Engineering an antibody Fv against a bacterial KTSC domain-containing protein

The target is a bacterial KTSC domain-containing protein with the sequence: MKRLPVRSSNLSSIGYDEGVLEIEFKTRKIYQYHNVPNIVYEQLMSAQSHGKYFASNIKKSYSYSKLR

The starting Fv, with its heavy chain (HC) and light chain (LC) each numbered sequentially, is: VH: QVQLQESGAELVRPGASVKLSCKASGYTYTNDYINWVKQRPGQGLEWIGNIFPGNGITNYNQKFKDKATLTVDKSSNTAYIQLSSPTSEDSAVYYCTRLDRRPLYWGQGTTLTVSA VL: DIQLTQSPALMSASPGEKVTMTCSASSSVGNMYWYQQKPRSSPKPWIYLTSKLISGVPARFSGSGSGTSYSLTISSMEAEDAATYYCQQFLGLRITFGGGTKLELK

Predicted complex (target, then binder):
């Protein structure tokens, strides 16, 4: 999945494809969040703080898989 | 072209089971949430809940968790809302919507009338 | 859940007047969405991501805000703008609507 780099203290890059939100963290760990609405991805990418939005709206709201 | 086709108007007696339908076409049905919204005459919009057709996971507004049951039939691309023990307070227009991505779509609404 | 409070509940404006209505959230949200609804019609998407107009929406409309305070503005009222306007937000998988502002032609 192609990811876009972001400015964040905790997140390195973010990608989205058909309900799957993929996040690379500064630790280089990569998680995929499932069944994520596209509108949530749009809100995340438009947020003043990607990390704060992720923690508040995504981290505990969706099932996920760890890729590495 | 995305379309959300809702079932026709319903007139039911109090307590009679009612199930409204919403058939989706023009996109990959399993990948976008279907939301249900209630609007009583002359009143605002209330979110009832949503369902993810791909796996059937539902989320409900607490107000409606004991009133509404959301289901899907993936083979017909149809979502359903079933209302338990209808009363006059359930008389409203019920919209199915796709709000996950643009373009955003609202069905035309199904009018439910619950009368003695 | 986040509560959205729209003000005023009812307002009127003459053609050419500037119209501003507000939507307040009980806690900070990232963006606001707006819908226009006319009688006997489903709500129509109007403004998304706080300030972006849906295709076909007249340029006299604008949206602004951040945090807990958002607004919809019509720079010059037209007769066809008489409608009820609803704000909406997403929190994870959950949705909240405001109570609506009914805008009438004076």

All structures and mutational effects described here come from computation and have not been measured by experiment.

The first mutant, HC p.Asp100Leu + LC p.Phe90Tyr + LC p.Gly92Asn, underperforms the starting design in silico. It replaces an acid in CDR-H3 with a hydrophobic side chain and adds polar groups to CDR-L3. Neither antibody can be placed reliably on the target, so contacts cannot explain the difference.

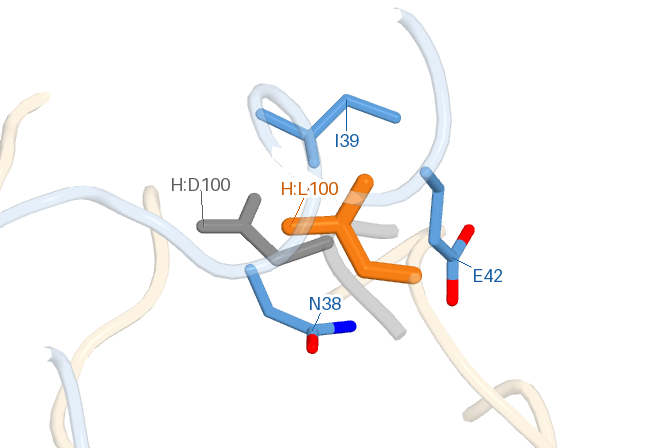
HC p.Asp100Leu near target Asn38, Ile39 and Glu42, with the old binder overlaid on the new pose, the old side chain gray, the new one orange and target residues blue. Here and below, any dashes link polar atoms that lie close in one sampled model; the text goes by what most predictions agree on, which may be fewer bonds.

With LC p.Asn31Glu + LC p.Tyr33Arg + LC p.Leu93Met, the antibody also underperforms the starting design. CDR-L1 gains two opposite charges and loses an aromatic ring, while a branched side chain in CDR-L3 becomes more flexible. The binding geometry remains uncertain.

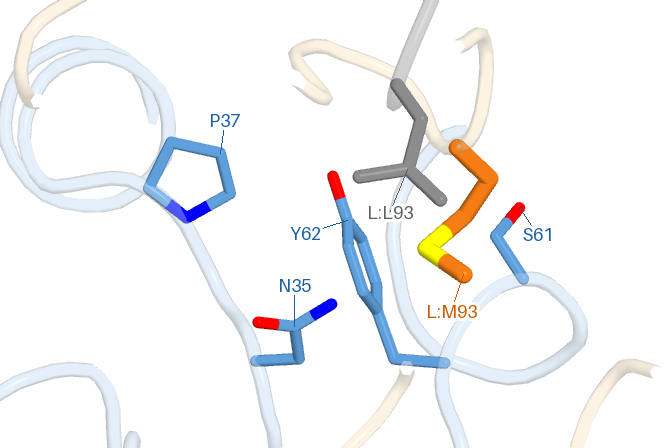
LC p.Leu93Met with target Asn35, Pro37, Ser61 and Tyr62.

The pair HC p.Asn31Ser + HC p.Leu99Asp underperforms as well. Serine is a modest shortening in CDR-H1, whereas aspartate puts a charge in place of a hydrophobic residue in CDR-H3. The second change is chemically more drastic, but without a dependable complex neither can be blamed.

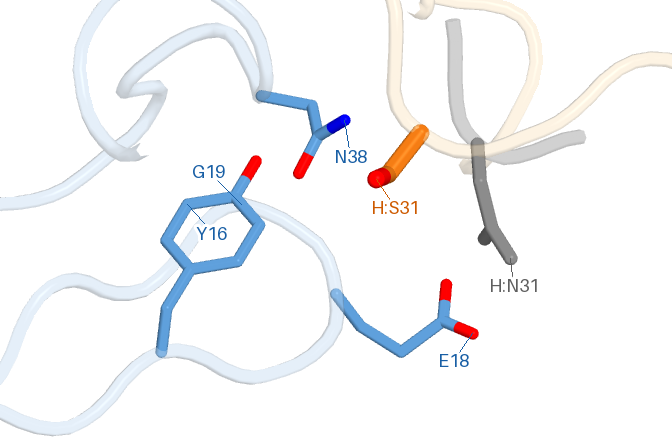
HC p.Asn31Ser with target Tyr16, Glu18, Gly19 and Asn38, the old binder superimposed on the new pose.

Combining HC p.Asn31Asp + HC p.Leu99Phe + HC p.Asp100Ser gives another mutant that underperforms the start. In effect, a negative charge moves from CDR-H3 to CDR-H1 and HC position 99 becomes aromatic. No well-defined interface results.

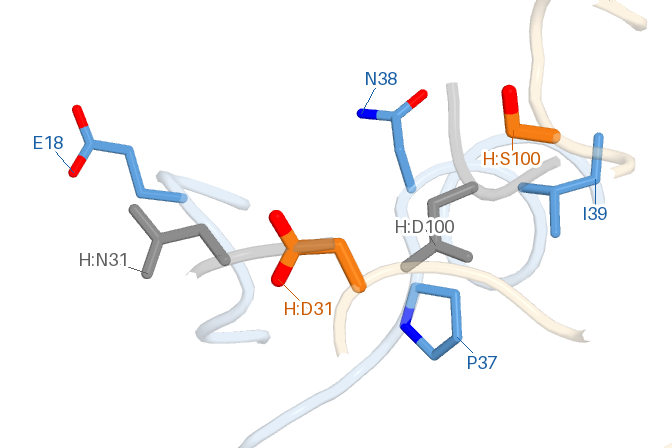
HC p.Asn31Asp + HC p.Asp100Ser with target Glu18, Pro37, Asn38 and Ile39.

The mutant LC p.Tyr33Thr + LC p.Leu49Glu likewise underperforms in silico. Both mutations remove nonpolar surface, from CDR-L1 and CDR-L2 respectively. That may leave less to bury against the target, although the model is too uncertain to show it.

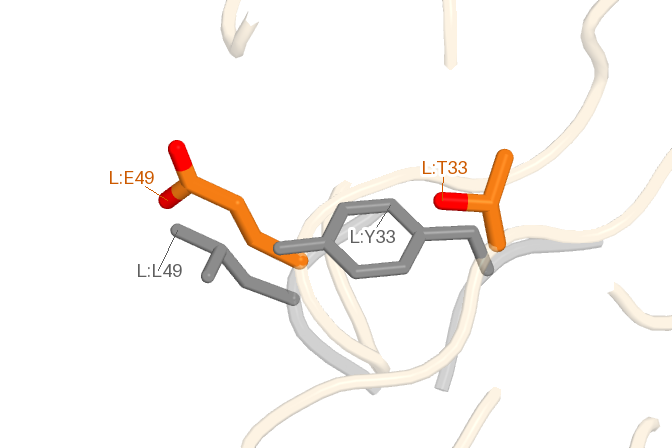
LC p.Tyr33Thr + LC p.Leu49Glu, with the old binder overlaid on the new pose and no target residue near enough to draw.

Next, HC p.Asp100Glu + HC p.Arg102Tyr + LC p.Gly92Leu underperforms the starting design. CDR-H3 receives a longer acid and trades a positive charge for a ring, and a flexible glycine in CDR-L3 gives way to a hydrophobic residue. The orientation on the target is still unresolved.

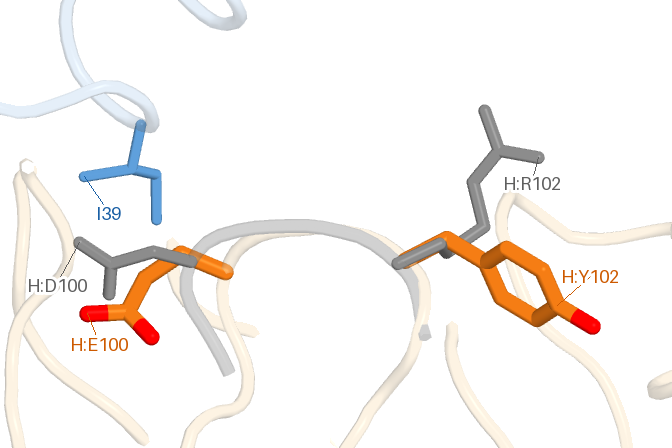
HC p.Asp100Glu + HC p.Arg102Tyr with target Ile39, the old binder superimposed on the new pose.

The double mutant HC p.Tyr33Ile + HC p.Phe52Pro performs about on a par with the start. HC Ile33 in CDR-H1 rests against target Pro37, a reasonable pairing of nonpolar groups, while HC Pro52 in CDR-H2 has no consistent partner. A recognizable contact brings no overall gain here, and the mutations are not kept.

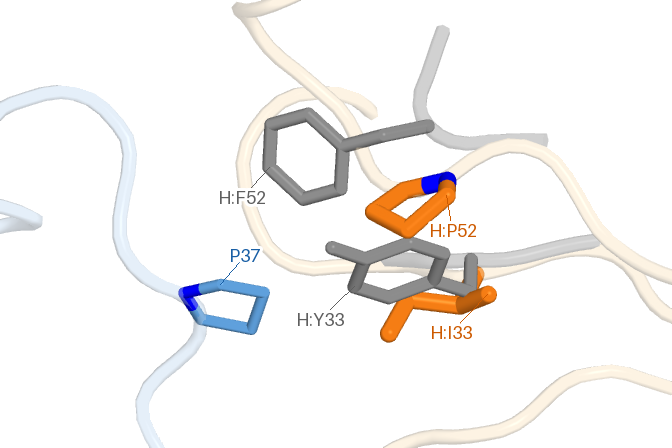
HC p.Tyr33Ile + HC p.Phe52Pro with target Pro37, the old binder overlaid on the new pose.

The combination HC p.Asp100Gly + HC p.Arg102Lys + LC p.Leu49Ile underperforms the start in silico. Two of the substitutions are conservative, while glycine removes an acid and may loosen CDR-H3. With the complex still poorly defined, the cause remains open.

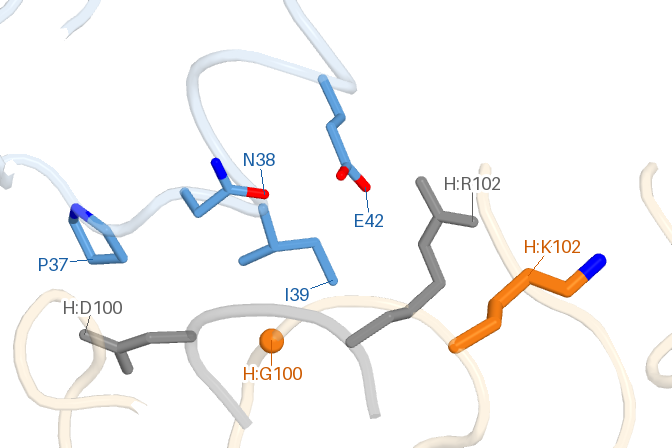
HC p.Asp100Gly + HC p.Arg102Lys with target Pro37, Asn38, Ile39 and Glu42.

Carrying HC p.Tyr33Trp + LC p.Phe90Glu, the antibody underperforms the starting design. One aromatic side chain grows in CDR-H1 and another, in CDR-L3, is replaced by a carboxylate, which is costly to bury. No trustworthy pose shows which change matters, and the starting sequence remains the best design so far.

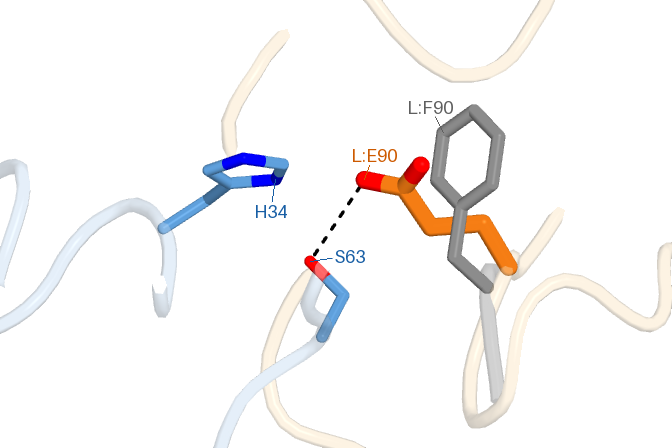
LC p.Phe90Glu with target His34 and Ser63, the old binder superimposed on the new pose.

The mutant HC p.Asn31Ser + LC p.Phe90Tyr + LC p.Gly92Leu outperforms the starting design in silico and becomes the best design so far. A defined interface now appears. In CDR-H1, HC Ser31 lies against target Glu18 and hydrogen-bonds to the backbone of Glu18 and Gly19, while its own backbone bonds to target Asn38. In CDR-L3, LC Tyr90 covers Ile39 on a target helix and makes a backbone hydrogen bond to target Gln43, and LC Leu92 just grazes target Asn57. A short hydroxyl plausibly suits the exposed loop backbone, as a ring suits the nonpolar isoleucine. Each mutation has already appeared in an underperforming mutant, so the company it keeps matters and none earns the credit alone. All three are carried forward.

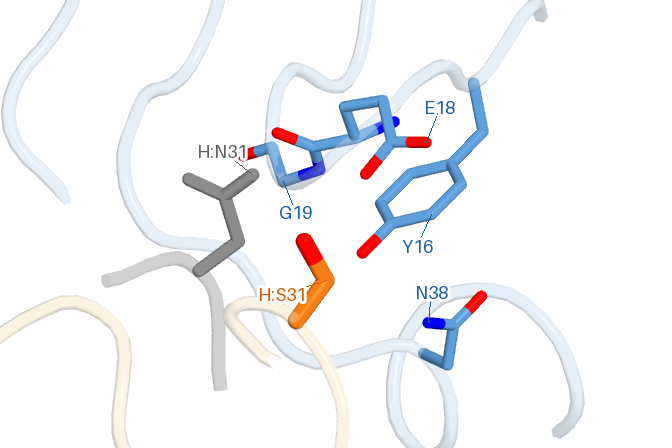
HC p.Asn31Ser with target Tyr16, Glu18, Gly19 and Asn38.

Adding HC p.Thr28Tyr + HC p.Tyr33Thr + LC p.Tyr33Lys gives a mutant that underperforms the best design so far by a wide margin. Beforehand, HC Thr28 touches and hydrogen-bonds to target Glu18, HC Tyr33 leans on target Pro37, and LC Tyr33 hydrogen-bonds to target Gln43. Afterwards the antibody can no longer be positioned reliably. Removing two interface tyrosines is a likely cause, though the extra bulk at HC position 28 may contribute.

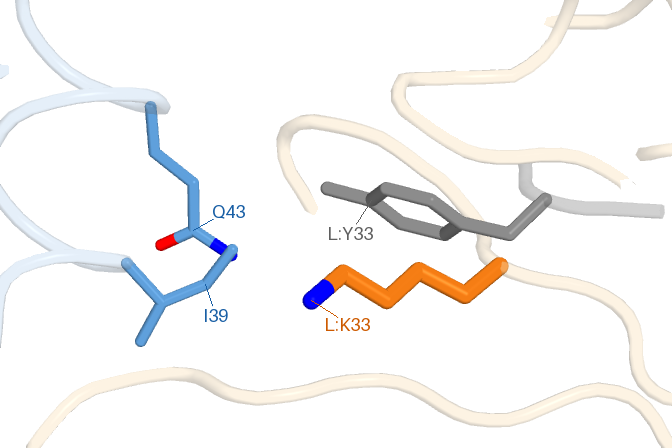
LC p.Tyr33Lys with target Ile39 and Gln43.

With HC p.Tyr29Ser + HC p.Phe52Gln, the antibody greatly outperforms the best design so far, and both mutations are kept. In CDR-H2, HC Phe52 sits against target Asn35 and Pro37, whereas its replacement, Gln52, hydrogen-bonds to the Asn35 backbone. An amide can satisfy a polar loop edge in a way that a phenyl ring cannot. HC position 29 has no lasting target contact as either tyrosine or serine, but it may influence the shape of CDR-H1, whose contacts shift. HC Thr28 lets go of target Glu18, and HC Ser31 loses its bond to that residue's backbone and settles against target Asn35. HC Asp32 gains a hydrogen bond to the backbone of target Asn38, and the backbone of HC Asp100 also bonds to Asn38. The gain may come from this closer engagement of target residues 35 to 38, and it belongs to the pair of mutations.

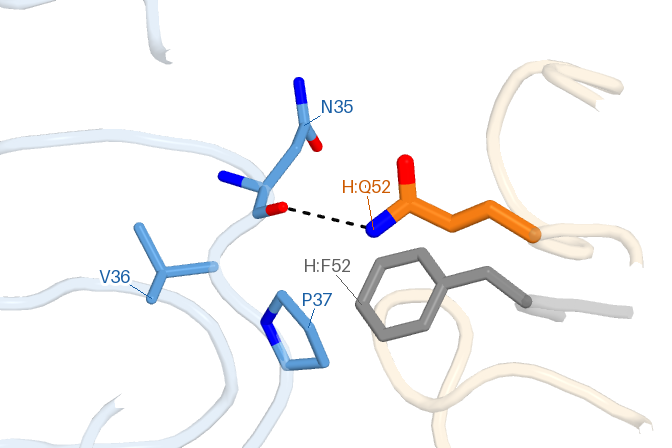
HC p.Phe52Gln with target Asn35, Val36 and Pro37.

On this background, HC p.Tyr27Glu + HC p.Asp100Glu underperforms severely in silico. HC Tyr27 in CDR-H1 hydrogen-bonds to target Glu18, but the glutamate replacing it finds no stable partner, perhaps because the two acids repel. In CDR-H3, HC Glu100 retains the packing and the backbone hydrogen bond that aspartate makes with target Ile39, yet loses the bond to target Asn38. One extra methylene may disturb the loop even though the charge is conserved. Either loss could account for the result.

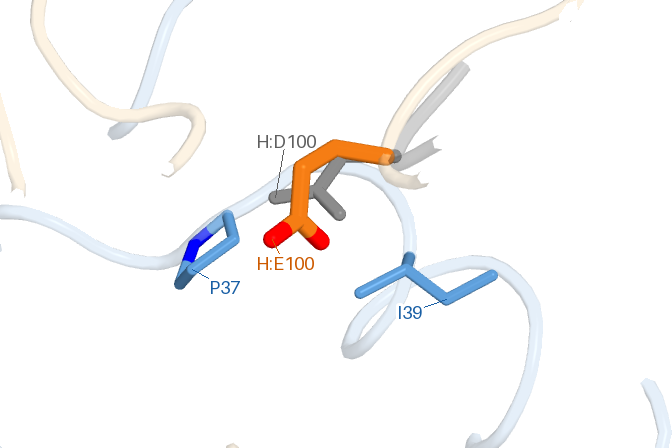
HC p.Asp100Glu with target Pro37 and Ile39.

The triple mutant HC p.Ser31Leu + HC p.Gln52Phe + HC p.Asp100Ser also underperforms the best design so far by a large margin. It alters all three HC loops where they meet the target: HC Ser31 and Gln52 at target Asn35, and HC Asp100 at target Asn38 and Ile39. The modelled complex loses its definition. This fits a role for glutamine at HC position 52, but the accompanying mutations prevent a clean test of the reversion.

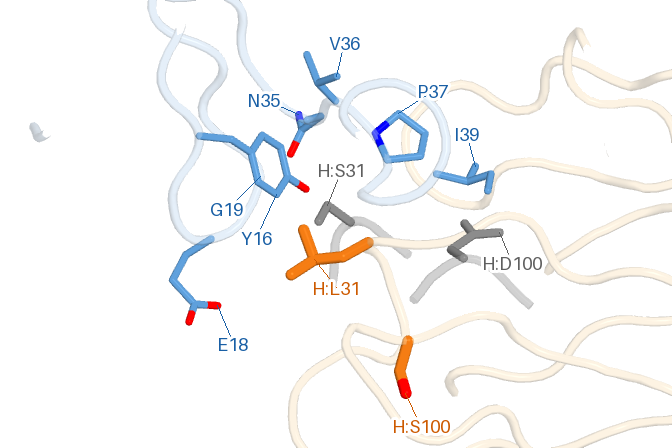
HC p.Ser31Leu + HC p.Asp100Ser with target Tyr16, Glu18, Gly19, Asn35, Val36, Pro37 and Ile39.

Bearing HC p.Tyr27Ser + LC p.Leu92Ser + LC p.Leu93Phe, the antibody underperforms the best design so far. HC Ser27 lacks the tyrosine's hydrogen bond to target Glu18, probably because it is too short to reach. In CDR-L3, LC Ser92 exchanges packing against target Asn57 for a hydrogen bond to it, and LC Phe93 lies against target Ser61 and Tyr62, whereas leucine meets Pro37. HC Asp100 picks up a contact with target Pro37. The new interactions apparently fail to repay those given up, and the mutations are discarded.

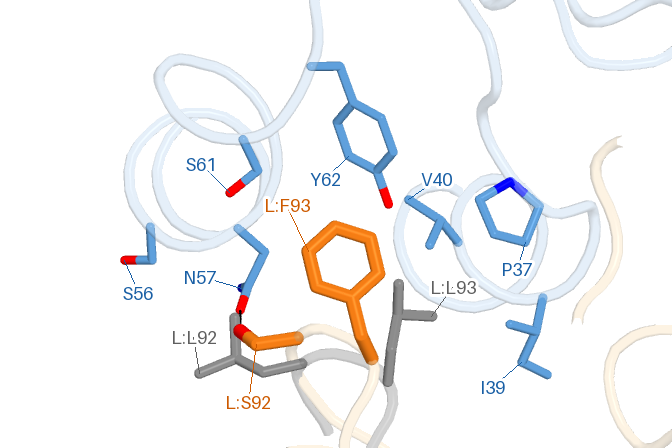
LC p.Leu92Ser + LC p.Leu93Phe with target Pro37, Ile39, Val40, Ser56, Asn57, Ser61 and Tyr62.

The best design overall carries HC p.Tyr29Ser + HC p.Asn31Ser + HC p.Phe52Gln + LC p.Phe90Tyr + LC p.Gly92Leu. It far outperforms the starting design in silico and has a confidently predicted interface. Its sequence is: VH: QVQLQESGAELVRPGASVKLSCKASGYTSTSDYINWVKQRPGQGLEWIGNIQPGNGITNYNQKFKDKATLTVDKSSNTAYIQLSSPTSEDSAVYYCTRLDRRPLYWGQGTTLTVSA VL: DIQLTQSPALMSASPGEKVTMTCSASSSVGNMYWYQQKPRSSPKPWIYLTSKLISGVPARFSGSGSGTSYSLTISSMEAEDAATYYCQQYLLLRITFGGGTKLELK

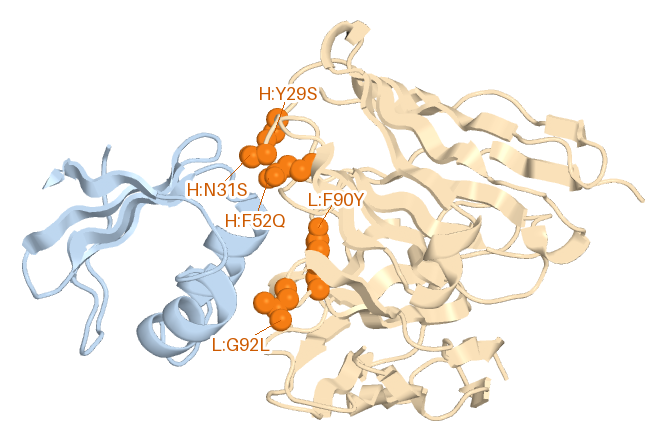
The final complex, with the target pale blue, the binder pale orange and the side chains that differ from the start shown as orange spheres.

The predictions favor a binder that covers target Pro37 and Ile39 with nonpolar surface and surrounds them with hydrogen bonds. Aromatic or aliphatic side chains supply the cover: HC Tyr33 and LC Leu93 on Pro37, and LC Tyr33 and Tyr90 on Ile39, both of which also bond to target Gln43. Small or polar side chains suit target Asn35 and Asn38, with HC Ser31 and Gln52 at the former and HC Asp32 and the backbone of HC Asp100 at the latter, where HC Arg101 adds packing. Around this core, HC Tyr27 reaches target Glu18, LC Asn31 bonds to target Ser46, and LC Leu49 and Leu92 rest on target Glu42 and Asn57.

Because every mutant combines several mutations, the cautions are inferences. The predictions disfavor an acid or a short side chain at HC position 27, a bulky hydrophobic residue at HC position 31, and charged or small polar replacements for the interface tyrosines. They also favor leaving HC Asp100 in place, since every mutant that changes it underperforms, even with glutamate.